Biochemist: A leucine sits near the start of one of the target's helices, exposed to whatever comes along, with a proline before it and two glutamates after. The protein is a LuxR-family maltose regulon regulator from Kutzneria sp., possibly just one domain.

The target sequence is: MLDVGAARTAPCHDPAKPSVPRTPLEELSEREDEIARLVARGLTNRQVATHLGISPHTVNFHLRRIFRKLSITTRVRLGHLIAQVDSEHGTPVSR

The starting nanobody is: QVQLQESGGGLVQAGGSLRLSCAASGNTSSINYVGWYRQAPGKEREFVAGIRGGWTLYADSVKGRFTISRDNAKNTVYLQMNSLKPEDTAVYYCAARARGEDDRYWGQGTQVTVSS

Here is the predicted structure of the unmutated complex.
Amino acid sequence: MLDVGAARTAPCHDPAKPSVPRTPLEELSEREDEIARLVARGLTNRQVATHLGISPHTVNFHLRRIFRKLSITTRVRLGHLIAQVDSEHGTPVSR
Amino acid sequence: QVQLQESGGGLVQAGGSLRLSCAASGNTSSINYVGWYRQAPGKEREFVAGIRGGWTLYADSVKGRFTISRDNAKNTVYLQMNSLKPEDTAVYYCAARARGEDDRYWGQGTQVTVSS
């Protein structure tokens, strides 16, 4: 962070900060990450709720936020996204 | 509040290997994401690899050649770069994001040069 020479009352952007899009790893909160991983493993909302000690309504609230953040609309797509990330960890897998 | 220092860059021949390190200091307890980025002269900075809670992501151009890993005891994230190509030549930056913050902290960068 650099602010050269002058006080600013409302800086709109900082040219020293590169504009690199966020990755999927940066979009989810800690709770959203936990929920997304469980859903990708095939758990229902009720099972996720039981696992995390929260209500199924709360799980659904977080899932709607997850879908919006990742620009997806289905649980199947979420599973494919998470599985793709895990399979790219550098461990040799089937070709 | 968070300082990041990259190291491990240098000159290497194509096909060779390097390991980059990103050491974090300061208020590091809330850091939940670390990523490696690179910028070649005249180009935009681009994502290379990221890690969050054991979850990793790689750019297509480095899949199978680069591996990101974390040593929590040392507050250090590594990028193992194998099978290097001249196209990998760039300044490599690490970046970190703390829980609840919108902006990334950035290191100052380390030069990687791959000669043909």
């Amino acid at each position: 962070m650099l602010d050269v020479g002058a006080a600013r009352t409302a800086p709109c952007h900082d040219p020293a900060k590169p504009s690199v899009p966020r990755t999927p790893l940066e979009e989810l909160s800690e709770r959203e990450d936990e929920i997304a991983r469980l859903v990708a493993r095939g758990l229902t909302n009720r099972q996720v709720a039981t696992h995390l000690g929260i209500s199924p309504h709360t799980v659904n609230f977080h899932l709607r936020r997850i879908f919006r953040k990742l620009s997806i609309t289905t649980r199947v797509r979420l599973g494919h996204l998470i599985a793709q990330v895990d399979s790219e960890h550098g461990t040799p897998v089937s070709r | 509040q968070v300082q990041l220092q990259e190291s491990g860059g240098g000159l290497v021949q194509a096909g060779g290997s390097l390991r980059l390190s990103c050491a974090a200091s300061g208020n590091t307890s809330s850091i939940n994401y670390v990523g490696w980025y690179r910028q070649a002269p005249g180009k935009e900075r681009e994502f290379v690899a990221g890690i969050r809670g054991g979850w990793t992501l790689y750019a297509d151009s480095v899949k199978g050649r680069f591996t990101i890993s974390r040593d929590n005891a040392k507050n250090t994230v590594y990028l193992q770069m194998n099978s290097l190509k001249p196209e990998d030549t760039a300044v490599y930056y690490c970046a970190a994001r703390a829980r609840g913050e919108d902006d990334r902290y950035w290191g100052q960068g380390t030069q990687v040069t791959v000669s043909s």

Structural biologist: Both chains are numbered sequentially, with no antibody scheme. However plausible they look, the structures and binding effects are all computed, not measured.

Biochemist: How does G53N, in CDR2, affect the favourability of binding?

Structural biologist: It goes up in the prediction. The starting design has no convincing placement on the target. Now the binder's Asn53 hydrogen-bonds to target Asp33, and lies against Arg37 with a backbone hydrogen bond to it. An amide offers polar partners that glycine lacks, which may help locate the loop. This becomes the running best.

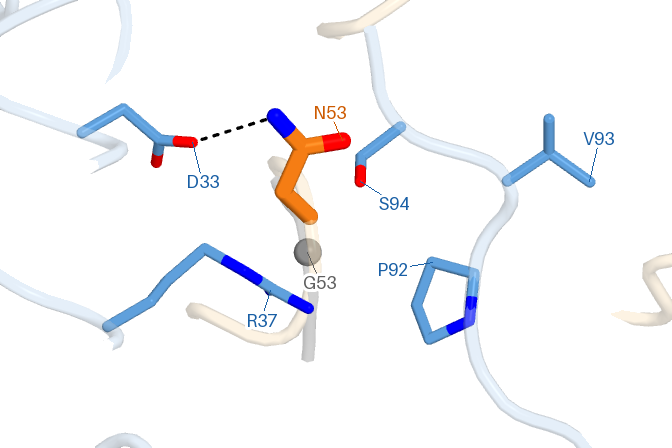
G53N near target Asp33 and Arg37, with the old side chain gray, the new one orange and target residues blue. Throughout, dashed lines are the polar contacts of just the one model drawn; the description keeps to bonds found in a majority of the models.

Biochemist: Is R104Y, in CDR3, an improvement?

Structural biologist: No, a predicted regression. The binder's Arg104 forms a salt bridge with target Glu26 and hydrogen-bonds to the backbone of Val20 and Pro21. With tyrosine, the complex has no reliable arrangement, so this design may depend on those polar links.

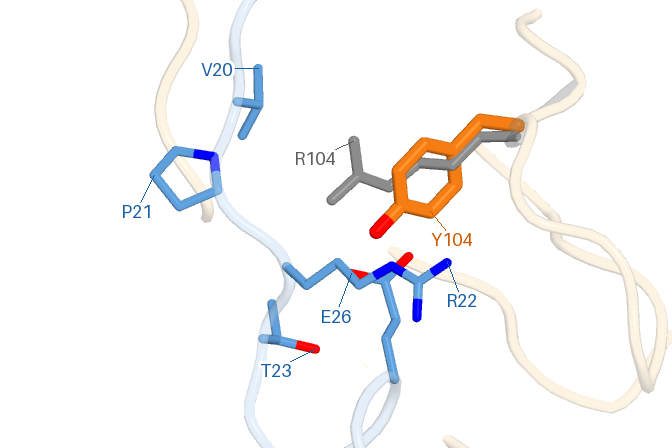
R104Y beside target Val20, Pro21 and Glu26.

Biochemist: Can T56A out-bind the running best?

Structural biologist: No, the prediction is a tie. The binder's Thr56, in CDR2, only grazes target Leu25 and Val85, and alanine grazes those and Ile82. Threonine's hydroxyl seems to contribute little here. Thr56 stays.

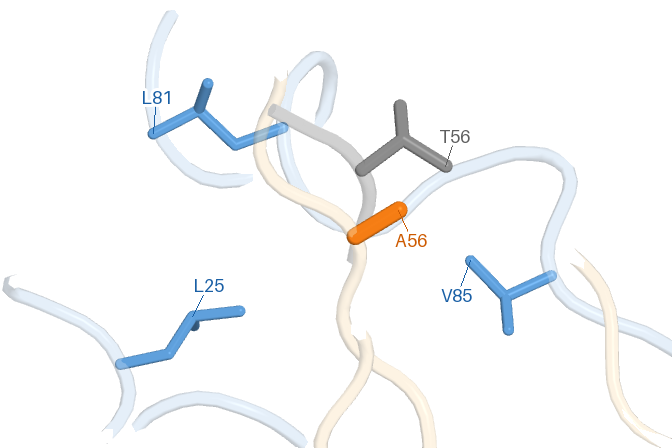
T56A with target Leu25, Leu81 and Val85.

Biochemist: Does G54D+E101D favour binding or disfavour it?

Structural biologist: Neither, the prediction suggests. In CDR2, the binder's Gly54 skims target Arg37, Leu81, Ile82 and Val85, while aspartate skims Ile82 through Val85. In CDR3, either acid at 101 just brushes target Arg22. The binder shifts and its Asn53 loses the backbone bond to Arg37. Neither new carboxylate finds a firm partner, and neither is kept.

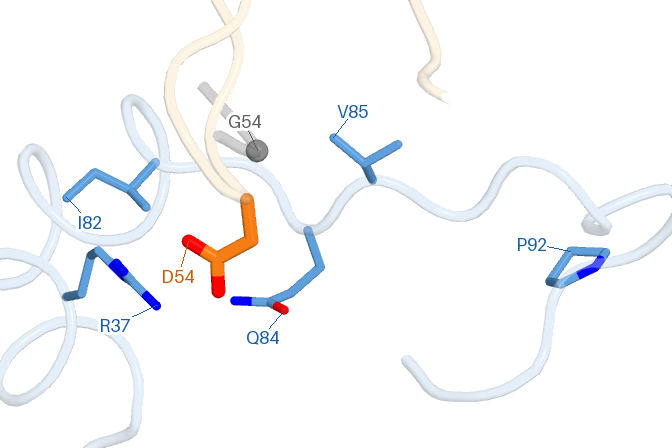
G54D among target Arg37, Ile82, Gln84 and Val85.

Biochemist: How would you rate R52G+D103V?

Structural biologist: Very harmful, by the prediction. The binder's Arg52, in CDR2, hydrogen-bonds to the backbone of target Leu25 and Leu28, lies against both, and pairs with Glu30 and Asp33. Its Asp103, in CDR3, pairs with target Lys17. Glycine and valine cannot supply those salt bridges, and no dependable pose remains. This mutant cannot apportion the blame.

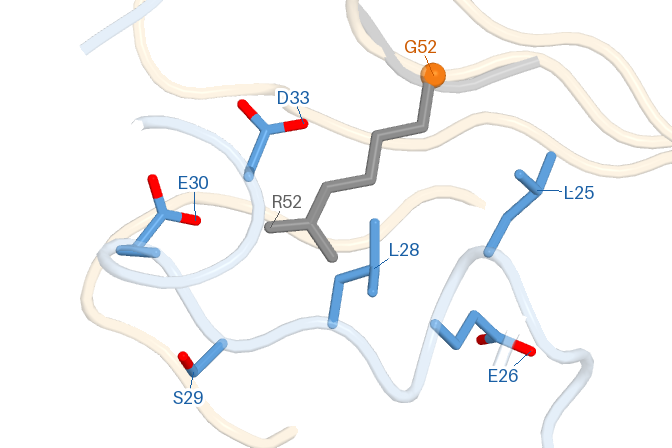
R52G facing target Leu25, Leu28, Glu30 and Asp33.

Biochemist: What does Y33E+R97P do to the favourability of binding?

Structural biologist: It is predicted to fall. The binder's Tyr33, in CDR1, rests on target Leu25 and Glu26. Its Arg97, in CDR3, forms a salt bridge with Glu26, despite lying against the like-charged Arg22. The mutant has no settled placement. Adding an acid near Glu26 while removing its positive partner could explain that, as could proline's constraint on the backbone.

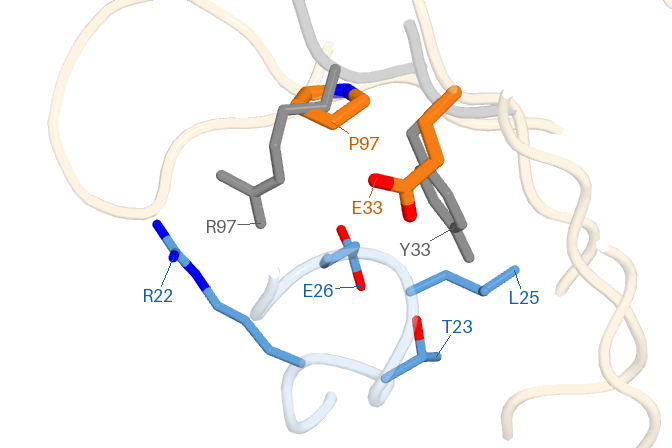
Y33E+R97P alongside target Arg22, Leu25 and Glu26.

Biochemist: Does R52H improve binding?

Structural biologist: No, it is a computed step backward, again without a trustworthy pose. Histidine is shorter and mostly neutral, so it probably cannot bridge the target's backbone at Leu25 and Leu28 and the acids Glu30 and Asp33. As a lone change, it shows that the binder's Arg52 matters in its own right.

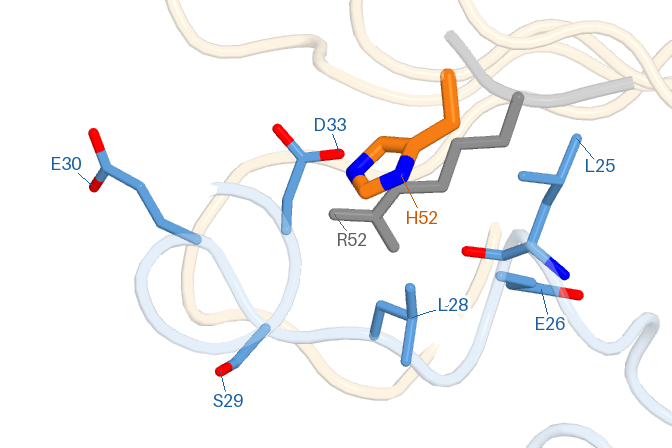
R52H with target Leu25, Leu28, Glu30 and Asp33.

Biochemist: Can G54V+T56A beat the running best?

Structural biologist: Yes, it is predicted to. Two faint contacts become firm as the binder shifts. Its Val54 sits against target Arg37, while Ala56 rests on Ala83 and makes a backbone-to-backbone hydrogen bond with Leu81. The binder's Asn53 gives up its backbone bond to Arg37. Since T56A alone ties, I infer that valine matters, by itself or with alanine. Both carry forward.

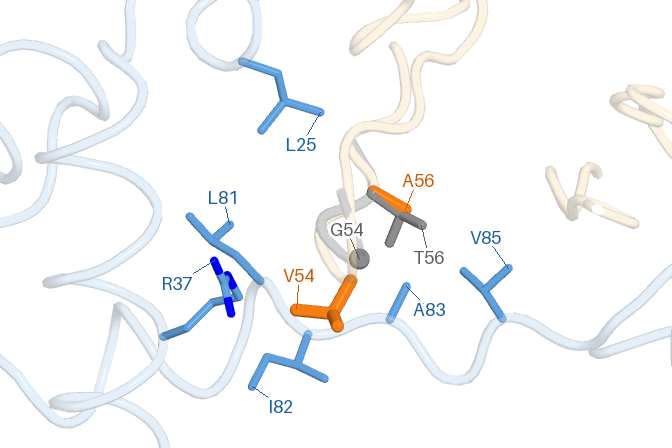
G54V+T56A near target Arg37, Leu81 and Ala83.

Biochemist: Does Y33L work for binding or against it?

Structural biologist: Strongly against it, in the model. The binder's Tyr33 covers target Leu25 and Glu26, and with leucine the pose becomes uncertain. Hydrophobicity alone apparently isn't enough. The ring's reach and flat face may be what count, and glutamate lacks that ring too.

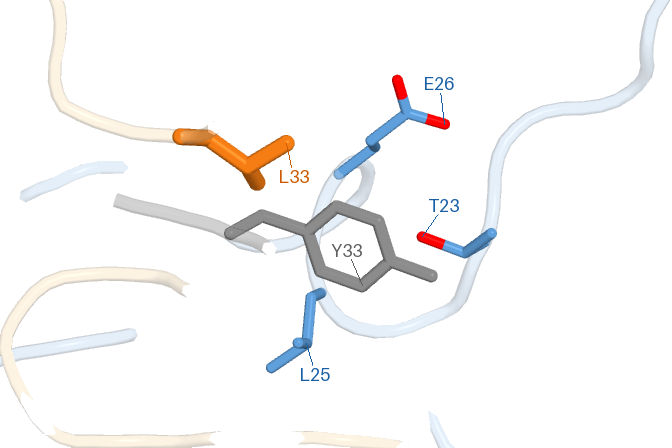
Y33L next to target Thr23, Leu25 and Glu26.

Biochemist: What is your rating of W55Q+L57M, both in CDR2?

Structural biologist: Most likely very harmful, going by the prediction. The binder's Trp55 lies among target Leu25, Ala36, Arg37, Ala40, Leu78, Leu81 and Ile82, and hydrogen-bonds to Asp33. Its Leu57 covers target Pro24 and Leu25. The mutant finds no credible placement. Polar glutamine probably suits that largely hydrophobic patch poorly, though the more flexible methionine may contribute.

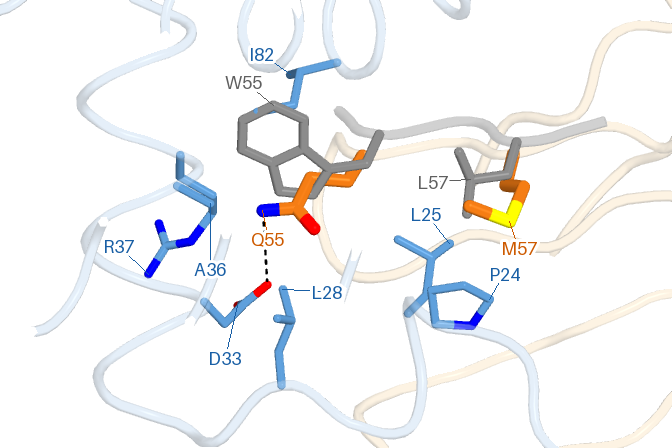
W55Q+L57M with target Pro24, Leu25, Ala36 and Ile82.

Biochemist: How does binding respond to W55L?

Structural biologist: Its predicted favourability rises. The binder's Leu55 keeps the contacts with target Leu25, Leu78 and Leu81, giving up the rest, including the Asp33 hydrogen bond. Meanwhile the framework engages: binder Arg70 and Asn72 make backbone-to-backbone bonds with target Gln84 and Asp86, respectively, and binder Ala73 meets Glu88. A smaller side chain that is still hydrophobic may let the framework pair with that target strand. This is the new running best.

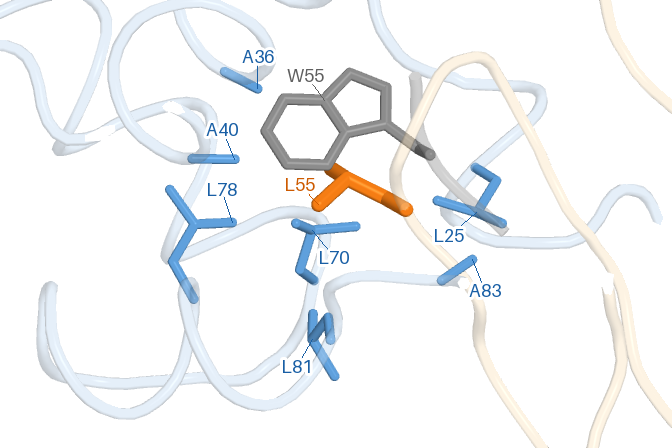
W55L among target Leu25, Leu78 and Leu81.

Biochemist: Is A56I an improvement?

Structural biologist: No, the model shows a regression. The binder's Ile56 keeps alanine's backbone bond to target Leu81 and adds contact with Ala83, while its Asn53 gains contact with Asp33. But binder Ile51 comes off Ala83, Leu55 off Leu78, and Ser69 off Gln84. The extra bulk seems to displace its neighbours, so Ala56 stays.

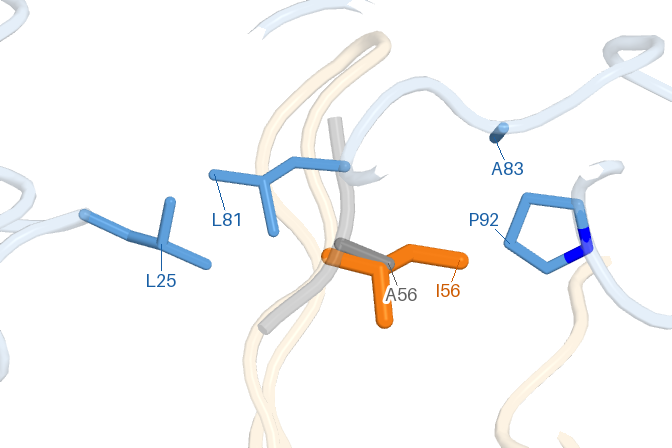
A56I beside target Leu25, Leu81 and Ala83.

Biochemist: Can R104Y out-bind the present running best?

Structural biologist: Yes, the prediction says it can. Arginine's salt bridge and backbone bonds go, but the binder's Tyr104 lies against target Val20 and Glu26 and hydrogen-bonds to Glu26. Its Asn53 gains hydrogen bonds to target Arg37 and the Asp33 backbone. Binder Asn32 and Arg52 lose their links to Glu30, and Arg45 leaves Val20.

The same change loses before Val54, Leu55 and Ala56 are present. Perhaps the reshaped CDR2 holds the binder well enough to allow the exchange. Tyr104 is kept.

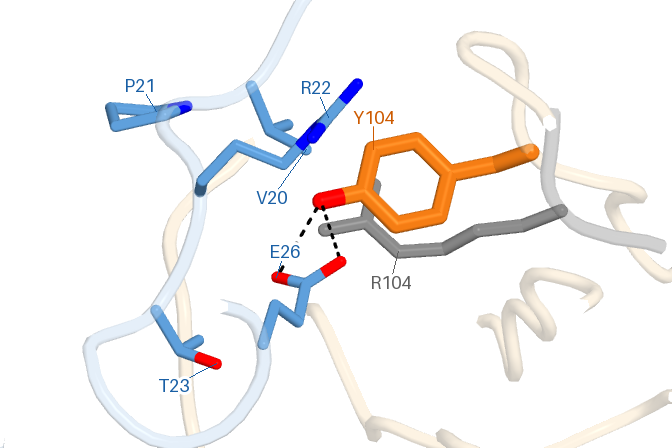
R104Y with target Val20, Pro21 and Glu26.

Biochemist: Does I51V+V54G favour binding or disfavour it?

Structural biologist: It is predicted to disfavour it. The binder's Ile51 rests on target Ala83, which valine hardly reaches. Gly54 keeps the backbone bond to Ala83 but loses valine's contacts with target Ala36, Arg37 and Ala40. Binder Leu55 leaves Leu78, and Asn53 trades its hydrogen bonds for another to Asp33. New salt bridges, binder Arg19 to Asp86 and Arg52 to Glu30, apparently don't repay the lost packing. Either change could be responsible.

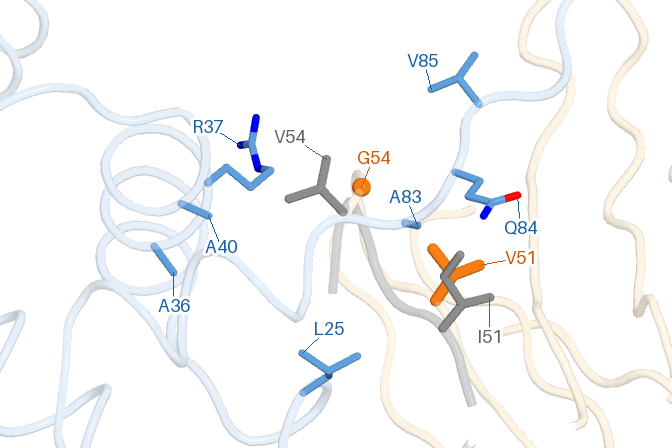
I51V+V54G near target Ala36, Arg37, Ala40 and Ala83.

Biochemist: How do you rate R52N+R97Y?

Structural biologist: Severely harmful, in the prediction. The binder's Asn52 still touches target Leu25 and hydrogen-bonds to Asp33, but arginine's salt bridge and backbone bonds are gone. Its Tyr97 touches target Glu26 without the charge pairing. Binder Asn53 also loses its hydrogen bonds, and a little new packing elsewhere doesn't compensate. Removing both positive charges from this acidic surface is the likely cause, with the shares unknown.

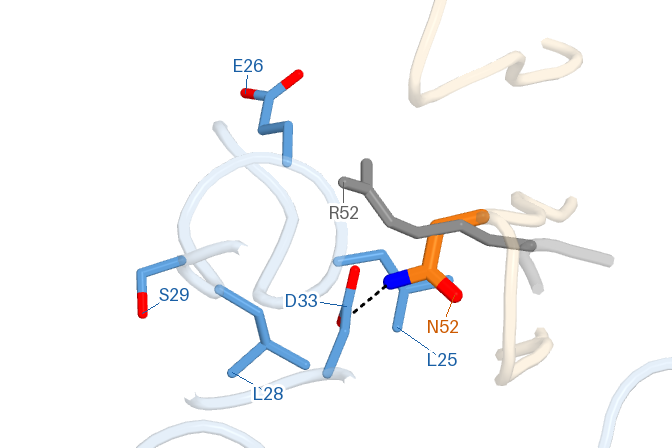
R52N facing target Leu25, Leu28 and Asp33.

Biochemist: How is the favourability of binding affected by N53E?

Structural biologist: It is essentially unchanged in the model. The binder's Asn53 hydrogen-bonds to target Arg37 and the Asp33 backbone. Glutamate forms a salt bridge with Arg37 but brings its charge close to Asp33, so attraction and repulsion may cancel. Asn53 stays.

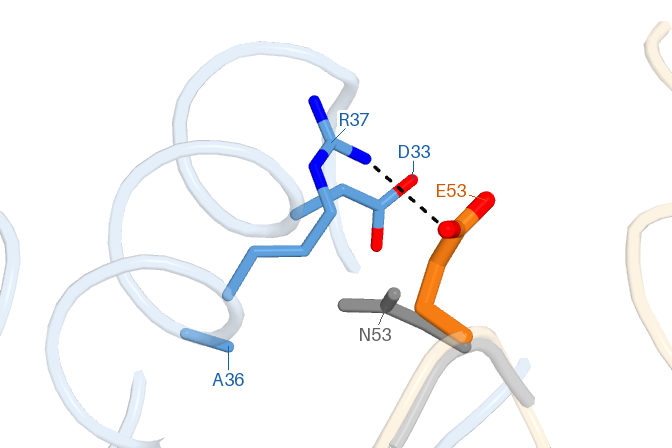
N53E by target Asp33, Ala36 and Arg37.

Biochemist: Does N32L, in CDR1, improve binding?

Structural biologist: No, it is a predicted regression. The binder's Asn32 has no persistent target contact, and leucine only brushes target Glu30. Yet binder Val54 and Leu55 both leave target Ala36, and Asn53 swaps its bond to the Asp33 backbone for another to that residue. The effect looks indirect, and the local contacts don't explain it.

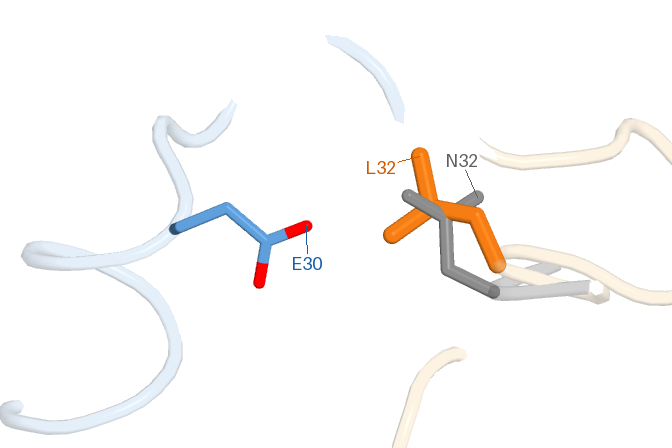
N32L near target Glu30.

Biochemist: Which design comes out best overall?

Structural biologist: The one carrying G53N+G54V+W55L+T56A+R104Y. It is predicted to bind far better than the start, with a well-defined interface.

Its sequence is: QVQLQESGGGLVQAGGSLRLSCAASGNTSSINYVGWYRQAPGKEREFVAGIRNVLALYADSVKGRFTISRDNAKNTVYLQMNSLKPEDTAVYYCAARARGEDDYYWGQGTQVTVSS

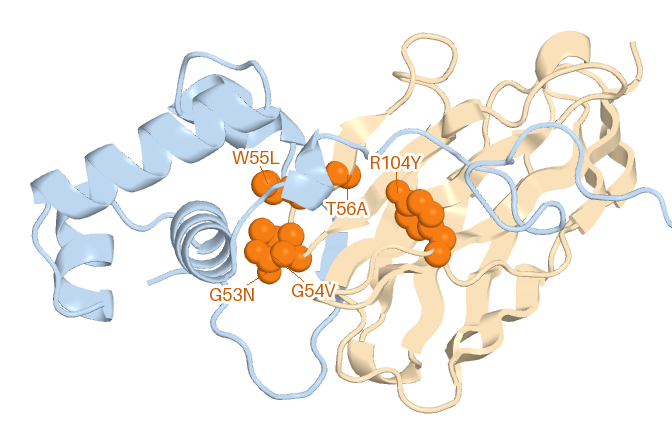
The whole final complex, with the target pale blue, the binder pale orange and side chains that differ from the start as orange spheres.

Biochemist: So what does this target want from a binder?

Structural biologist: The predictions favour arginines facing its acids: binder Arg52 at Asp33 and the nearby backbone, Arg97 at Glu26, and Arg99 at Glu30. Binder Asp102 answers target Arg22. They favour an aromatic ring at binder position 33, over target Leu25, and a polar side chain at 53, between target Asp33 and Arg37.

The hydrophobic patch suits carefully sized binder residues: Val54 against target Ala36, Arg37 and Ala40, Leu55 against Leu78, Leu81 and Ile82, and a small Ala56, flanked by Ile51 and Leu57. Backbone bonds from CDR2 and from framework Arg70 and Asn72 fasten the target's stretch from Leu81 to Asp86. Tyrosine at binder position 104 helps, but only in the design with the reshaped CDR2.

The predictions argue against replacing the binder's Arg52 or Tyr33, crowding position 56, or putting leucine at 32. On the weaker evidence of paired changes, they also discourage losing Arg97, trimming 51 and 54 together, or making 55 polar.